Substitutions in a minibinder against a Bradyrhizobium 3'-5' exonuclease

A tyrosine projecting from a helix is the landmark of this site on a Bradyrhizobium 3'-5' exonuclease, and a 76-residue minibinder gathers loop and sheet residues around it. All structures here are modeled, so every effect on binding is a prediction rather than a measurement.

Target sequence: MSIDAEAHCVAEWFLDRKKAGYEWSQMACLYPEHWIGGRVAQILSGHGAPIDIAKDNRNRVSVKRVAVRFLSMHSAKGLEFPCVAIAGLGLLGRHGETVEECVRLTYVGVTRATHEALLTYSSESALVQRLIAWPAPRRRSFTR

Starting binder: MKVYQIKRKNPYEKPEEEDVKIYEDPFVDVEIDGIKYRGFKLYHDGKVRLLLFSEEGKLENLRFKTEEEAEKFLKQ

The predicted pose of the binder on its target:
């Protein structure tokens, strides 16, 4: 699975959201690594979407711009958007984060979305394998 | 690569990292209306929360007043 294929999938999802009636300003891409966000932004920009990358962490994201916002998962505090994509979920935890920290960050990231969320991965971390990489070992003896 | 498209209502809570407490063994499995979910359990804003992901790409974000209520739901 390539990161480039993942980035195209995310970009296509945002284009579909625009087609479905959402505005660019209602869309955000969250990521654990800058470079996957950069690749998604590049692809979207190539389709004419206005882009606002919060690379500098200056907290001056312009509310006046009609743009798809790009920011790290750690920089999304206090924000929410109708449509949120979390790209590169399989990369979460590479900087020594515990499983609990990764779970917390994922929950916070998903809850930034008020209407629709997309979660993508291209590498299979322990988190991804446990949560969304189906099929997984069934827990037939697990009490419900 | 797995892609989840998830629809949810506008949340009435706005969690931040510092306000979320994760259980030591947070992972859970549950079946709801014949659909199998995997997810995690956490604590936020006085509630036990379950964030659940299905094979079909459904997301459930559930709240419970107590851990006992959440465990009863998980044991159904």
């Amino acid at each position: 699975m390539s990161i480039d294929a993942e980035a195209h999938c995310v970009a296509e999802w945002f284009l579909d959201r625009k087609k479905a009636g959402y505005e660019w300003s209602q869309m955000a891409c969250l990521y654990p690594e800058h470079w996957i966000g950069g690749r998604v932004a590049q692809i979207l920009s190539g389709h004419g979407a206005p882009i606002d990358i919060a690379k500098d962490n200056r907290n001056r994201v312009s509310v006046k711009r009609v743009a798809v916002r790009f920011l790290s998962m750690h920089s999304a505090k206090g924000l929410e958007f109708p449509c949120v994509a979390i790209a590169g979920l399989g990369l979460l935890g590479r900087h020594g984060e515990t499983v609990e920290e990764c779970v917390r960050l994922t929950y916070v990231g998903v809850t930034r979305a008020t209407h629709e969320a997309l979660l993508t991965y291209s590498s299979e971390s322990a988190l991804v394998q446990r949560l969304i990489a189906w099929p997984a070992p069934r827990r037939r003896s697990f009490t419900r | 690569m797995k892609v989840y498209q998830i629809k949810r209502k506008n949340p009435y809570e706005k969690p931040e990292e510092e306000d979320v407490k994760i259980y030591e063994d947070p992972f859970v499995d549950v079946e709801i209306d014949g659909i199998k979910y995997r997810g995690f359990k956490l604590y936020h804003d006085g509630k036990v929360r379950l964030l659940l992901f299905s094979e079909e790409g459904k997301l459930e974000n559930l709240r419970f007043k107590t851990e006992e209520e959440a465990e009863k739901f998980l044991k159904q």

That tyrosine is target Y107. Nearby, the binder's first strand pairs with the target strand containing A117 and L119, and a binder loop reaches target K77, E80 and R112. Each variant is built on and compared with the best design so far. Substitutions always refer to the binder and are discarded unless described as kept.

1. F53N/L74G replaces a phenylalanine touching target L119, L131 and I132, and a helix leucine with no steady target contact. The model suggests that the pair leaves affinity about where it was. N53 still touches L131 and hydrogen bonds to its backbone, which may offset the lost nonpolar contact.

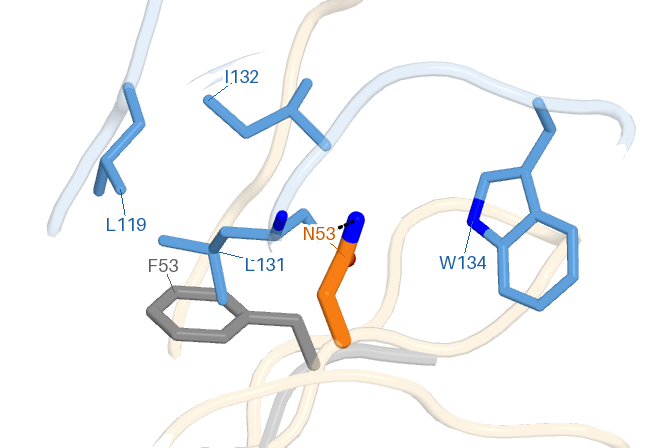
F53N near target L119, L131 and I132, with the old side chain gray, the new one orange and target residues blue. Only one of the repeated predictions is pictured each time, with dashes for its possible hydrogen bonds; the text goes by what most predictions agree on, which may be fewer bonds.

2. V3L enlarges a first-strand residue resting against target L118. In this binder, the substitution is not predicted to alter binding appreciably. L3 also reaches target T120, but contacts elsewhere lapse, including binder I6 with target A117, so the extra reach apparently brings no net benefit.

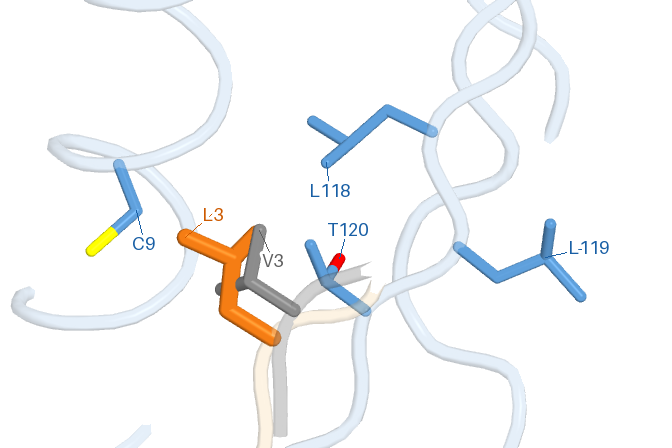
V3L beside target L118, L119 and T120.

3. K2H replaces a lysine lying against target Y121 and W134. Here the substitution keeps predicted binding about steady. H2 meets the same aromatic residues, suggesting that this contact does not depend on lysine's full positive charge.

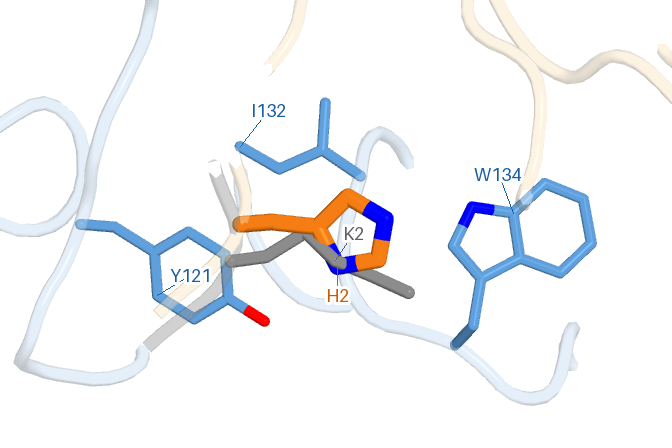
K2H with target Y121, I132 and W134.

4. F27Y/D29N alters a phenylalanine nestled among target V99, V103, L127, R130 and L131, and an aspartate that forms a salt bridge with R130. The model suggests that the pair leaves affinity far lower than before. Y27 retains only V99 and R130, while N29 loses the bridge and touches target W134. A hydroxyl in a largely nonpolar patch and the missing charge could each contribute.

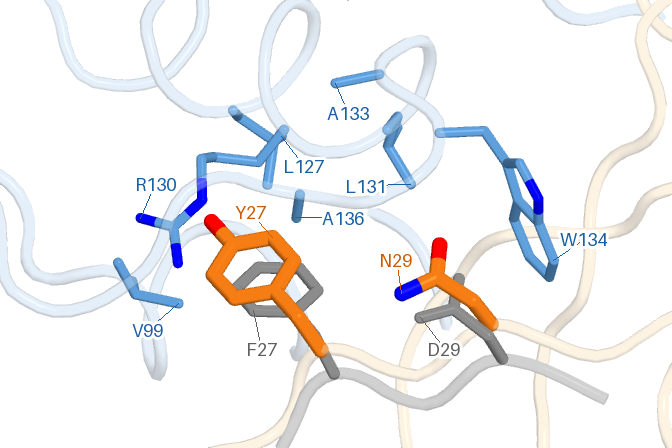
F27Y/D29N near target V99, L127, R130, L131 and W134.

5. E31M replaces a second-strand glutamate that has no steady target contact. In this binder, the substitution has essentially no effect on computed binding. M31 does not engage the target either, consistent with a position outside the interface.

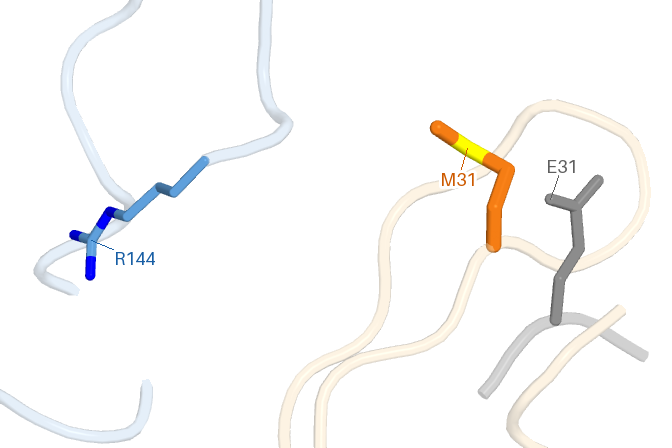
E31M and target R144.

6. E17V replaces a loop glutamate that leans on target R104 and L105. Here the substitution raises predicted binding, and it is kept. V17 holds both contacts and adds target V108. A compact hydrocarbon side chain probably suits the leucine and valine of this helix better than a carboxylate does.

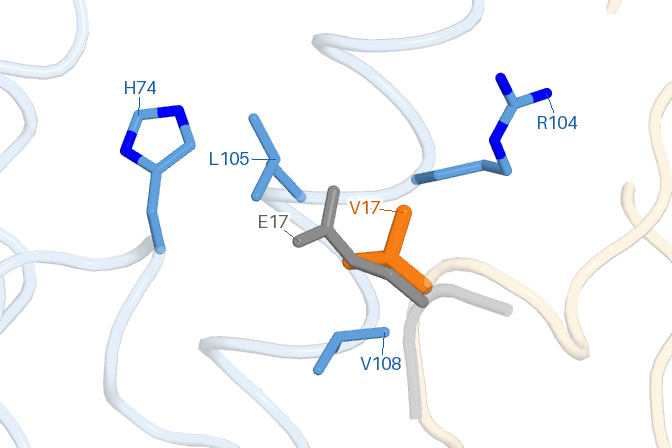
E17V against target R104, L105 and V108.

7. L59Q changes a fifth-strand leucine that touches target V110 in the best design so far. The model suggests that the substitution leaves affinity much lower. Q59 has no steady target contact, and the salt bridge from binder D25 to target R130 also disappears. A polar amide is probably a poor cover for this hydrophobic spot.

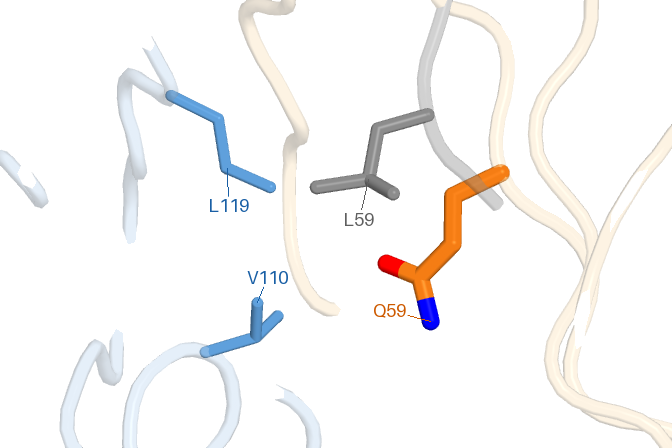
L59Q near target V110 and L119.

8. Y4E/E16P alters both the first strand and the loop. Y4 pairs its backbone with target L119 and lies against L119 and Y121, while E16 touches target K77, hydrogen bonds to the G78 backbone and forms a salt bridge with R112. In this binder, the pair sharply reduces predicted binding. The binder docks differently, and neither new residue holds a steady contact. Both sites may be anchors, but their effects cannot be separated.

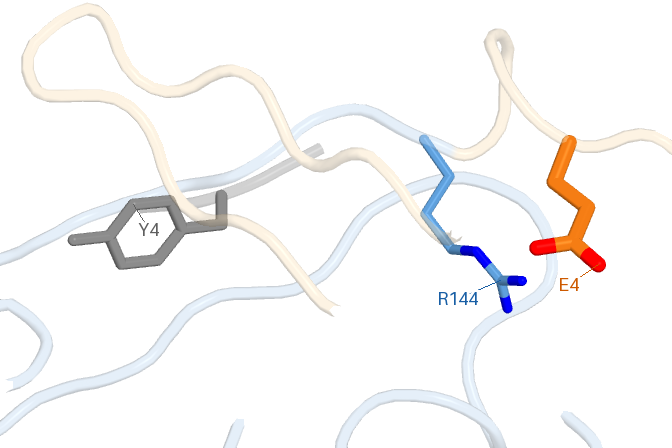
Y4E and target R144, with the earlier binder overlaid on the variant's pose.

9. K9N/D25W replaces a loop lysine touching target T114 and the aspartate paired with target R130. Here the substitutions lower computed binding greatly. The pose changes, leaving N9 and W25 without lasting contact. Exchanging a small, charge-paired residue for a bulky ring is a plausible cause, although K9N may share responsibility.

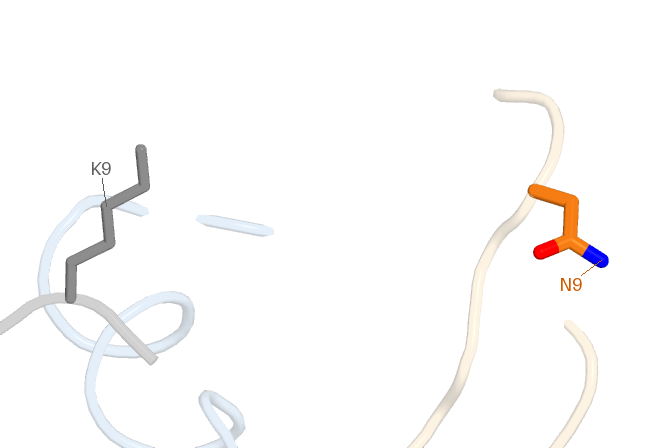
K9N, with the earlier binder overlaid on the variant's pose and no target residue close enough to draw.

10. I22Y/D25Y puts tyrosines in place of an isoleucine against target E100 and V103 and the same R130-paired aspartate. The model suggests that the pair leaves affinity lower than before. The binder again sits differently, with neither tyrosine steadily engaged. This loop may accommodate large rings poorly, though neither substitution is tested alone.

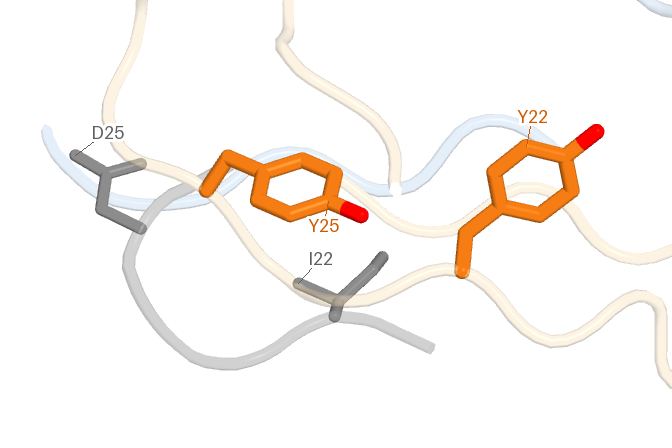
I22Y/D25Y, with the earlier binder overlaid on the variant's pose and no target residue close enough to draw.

11. E16K reverses the charge of the loop residue that meets target K77, G78 and R112. In this binder, the substitution reduces predicted binding. K16 loses all of these contacts, and neighboring binder P15 no longer hydrogen bonds to R112. This basic patch appears to favor an acid, which neither lysine nor the earlier proline supplies.

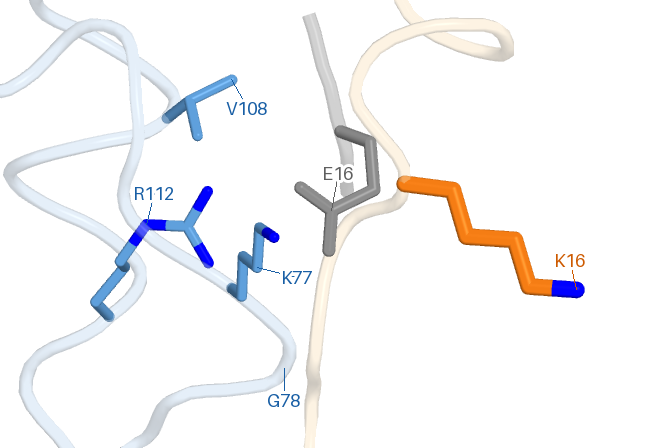
E16K near target K77, G78 and R112.

12. E13Y/L42V changes a loop glutamate that only grazes target T111 and a third-strand leucine against target Y107. Here the pair lowers modeled binding. Y13 finds no steady partner, V42 still touches Y107, and the binder's D25 salt bridge lapses. The shorter valine may fit less snugly, but the contacts do not single out either substitution.

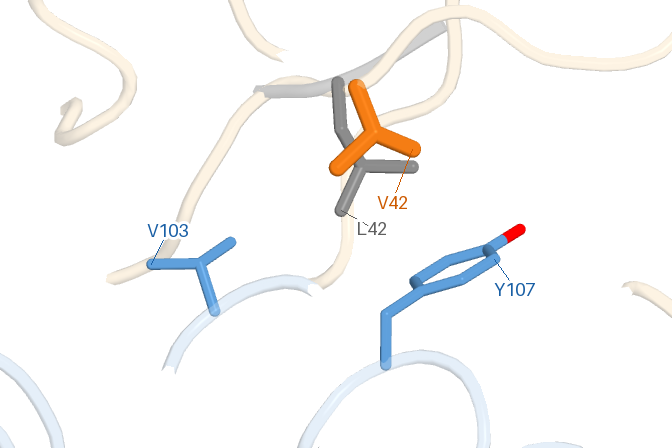
L42V beside target V103 and Y107.

13. F27Y, now alone, adds a hydroxyl to the ring that contacts target V99, L127 and R130. The model suggests that it leaves affinity far lower, and no reliable bound arrangement emerges. There are thus no new contacts to interpret, but the hydroxyl probably fits this nonpolar patch poorly and could have been enough to cause the loss in variant 4.

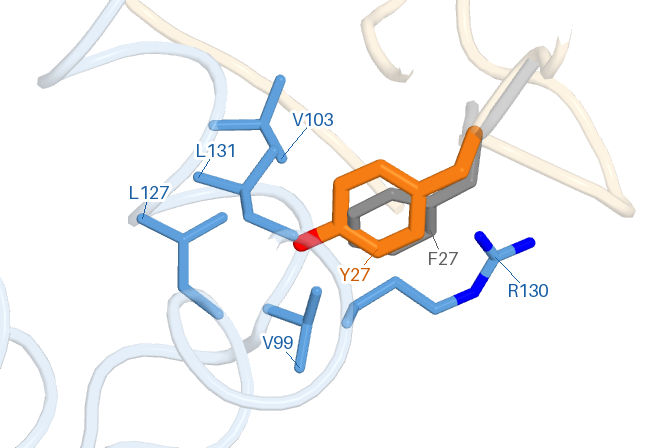
F27Y overlaid on the earlier design's pose, near target V99, V103, L127, R130 and L131.

14. E13R reverses the charge of the glutamate that brushes target T111. In this binder, the substitution is predicted to reduce binding. R13 has no steady contact, and binder V17, D25 and R49 lose target L105, R130 and Y107, respectively. The local contacts do not explain this result, though both replacements tried here remove a negative charge.

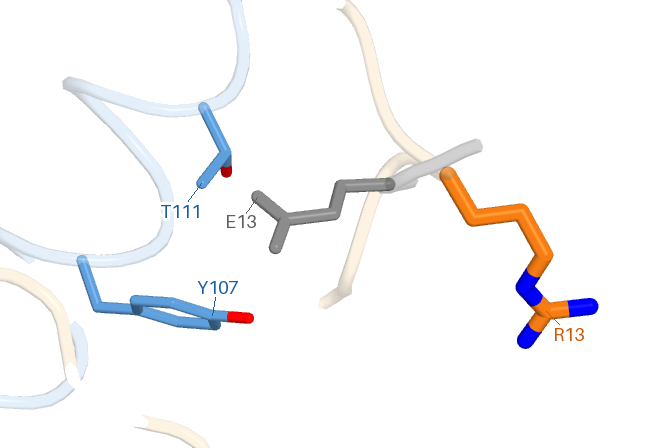
E13R near target Y107 and T111.

15. Y4F/R8H removes the hydroxyl from the ring against target L119 and Y121, and replaces a loop arginine that now only skims target H115. Here the pair raises predicted binding, and both substitutions are kept. F4 preserves the tyrosine's contacts. H8 settles against target V110, A113, T114 and H115, hydrogen bonding to the A113 and H115 backbones. The compact histidine may fit this turn better, but its contribution is not isolated.

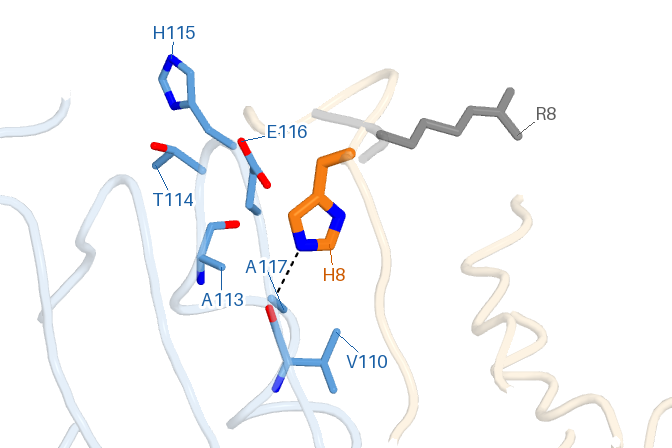
R8H beside target V110, A113, T114 and H115.

16. F4K/K9F exchanges the strand-paired phenylalanine against target L119 and Y121 for lysine, and a loop lysine, by now without steady contact, for phenylalanine. The model suggests that the pair leaves affinity much lower. F9 reaches target V110, A113, T114 and H115, but K4 only grazes the target strand and loses its backbone bond, while binder M1 and V3 also shed contacts. Loosened strand pairing probably outweighs the new loop contacts.

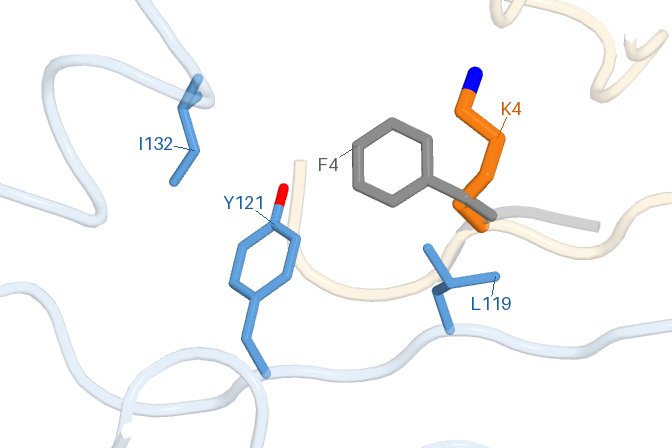
F4K near target L119, Y121 and I132.

17. Y12P/H44Y/N61M changes two residues without steady target contact and a fifth-strand asparagine that only brushes target Y107 and T111. In this binder, the combination boosts predicted binding, and all three substitutions are kept. P12 rests on target T111 and T114, M61 lies against Y107 and V110, and Y44 remains unengaged. Added nonpolar contact and a stiffer loop may both help, but credit cannot be divided.

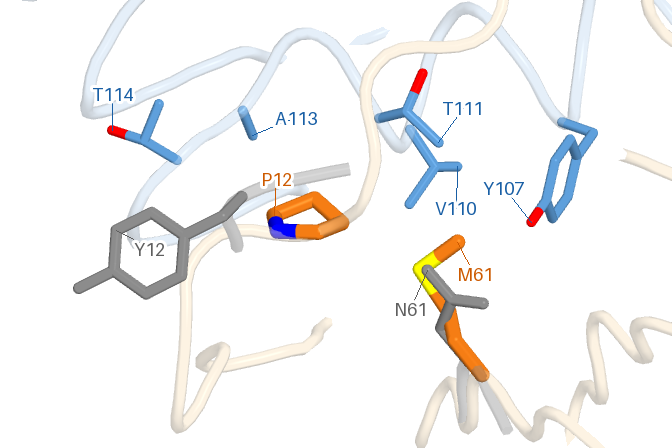
N61M and Y12P near target Y107, V110, T111 and T114.

18. F4I/H8S/Y37I replaces the strand-paired ring beside target Y121, the histidine bonded to the target A113 and H115 backbones, and a third-strand tyrosine grazing target W134. Here the combination lowers predicted binding sharply. I4 keeps its pairing with target L119 but loses Y121, S8 loses both hydrogen bonds, and I37 still only grazes W134. The smaller side chains at 4 and 8 are the likeliest causes, though neither is tested alone.

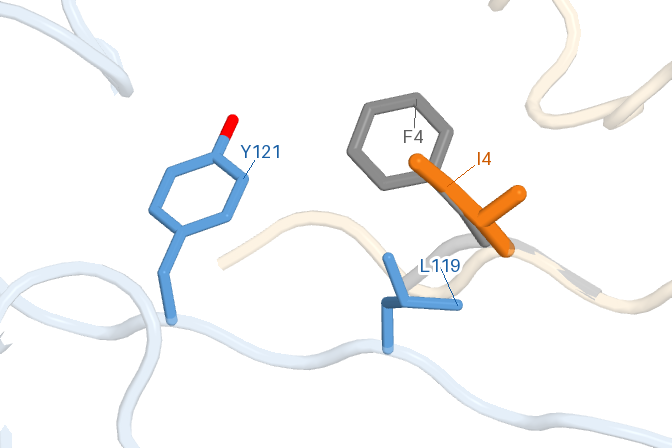
F4I beside target L119 and Y121.

Variant 17 is the best design overall, carrying Y4F/R8H/Y12P/E17V/H44Y/N61M. It is predicted to bind far better than the starting design, and its interface is modeled with confidence.

Final binder: MKVFQIKHKNPPEKPEVEDVKIYEDPFVDVEIDGIKYRGFKLYYDGKVRLLLFSEEGKLEMLRFKTEEEAEKFLKQ

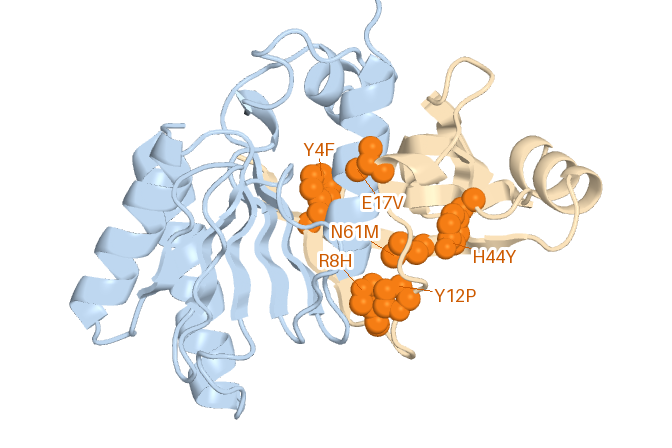
The final complex, with the target pale blue, the binder pale orange and side chains that differ from the start as orange spheres.

The predictions favor a binder that pairs its first strand with the target and covers the adjacent helices with nonpolar side chains. Single substitutions support valine at binder 17 against target L105 and V108, phenylalanine at 27 against V99 and L127, leucine at 59 against V110, and glutamate at 16 facing K77 and R112. Glutamate is also preferred to arginine at 13, for unclear reasons.

Combined substitutions give less direct support for an aromatic ring at binder 4 beside target Y121, histidine at 8 near A113 and H115, proline at 12 by T114, aspartate at 25 for R130, and methionine at 61. The last joins binder L42 and L51 around target Y107. Binder positions 2, 3, 31, 53 and 74 tolerate the changes tried. The predictions argue against a hydroxyl at 27, a polar residue at 59 and a positive charge at 16, and more tentatively against charge at 4 or bulky rings at 22 and 25.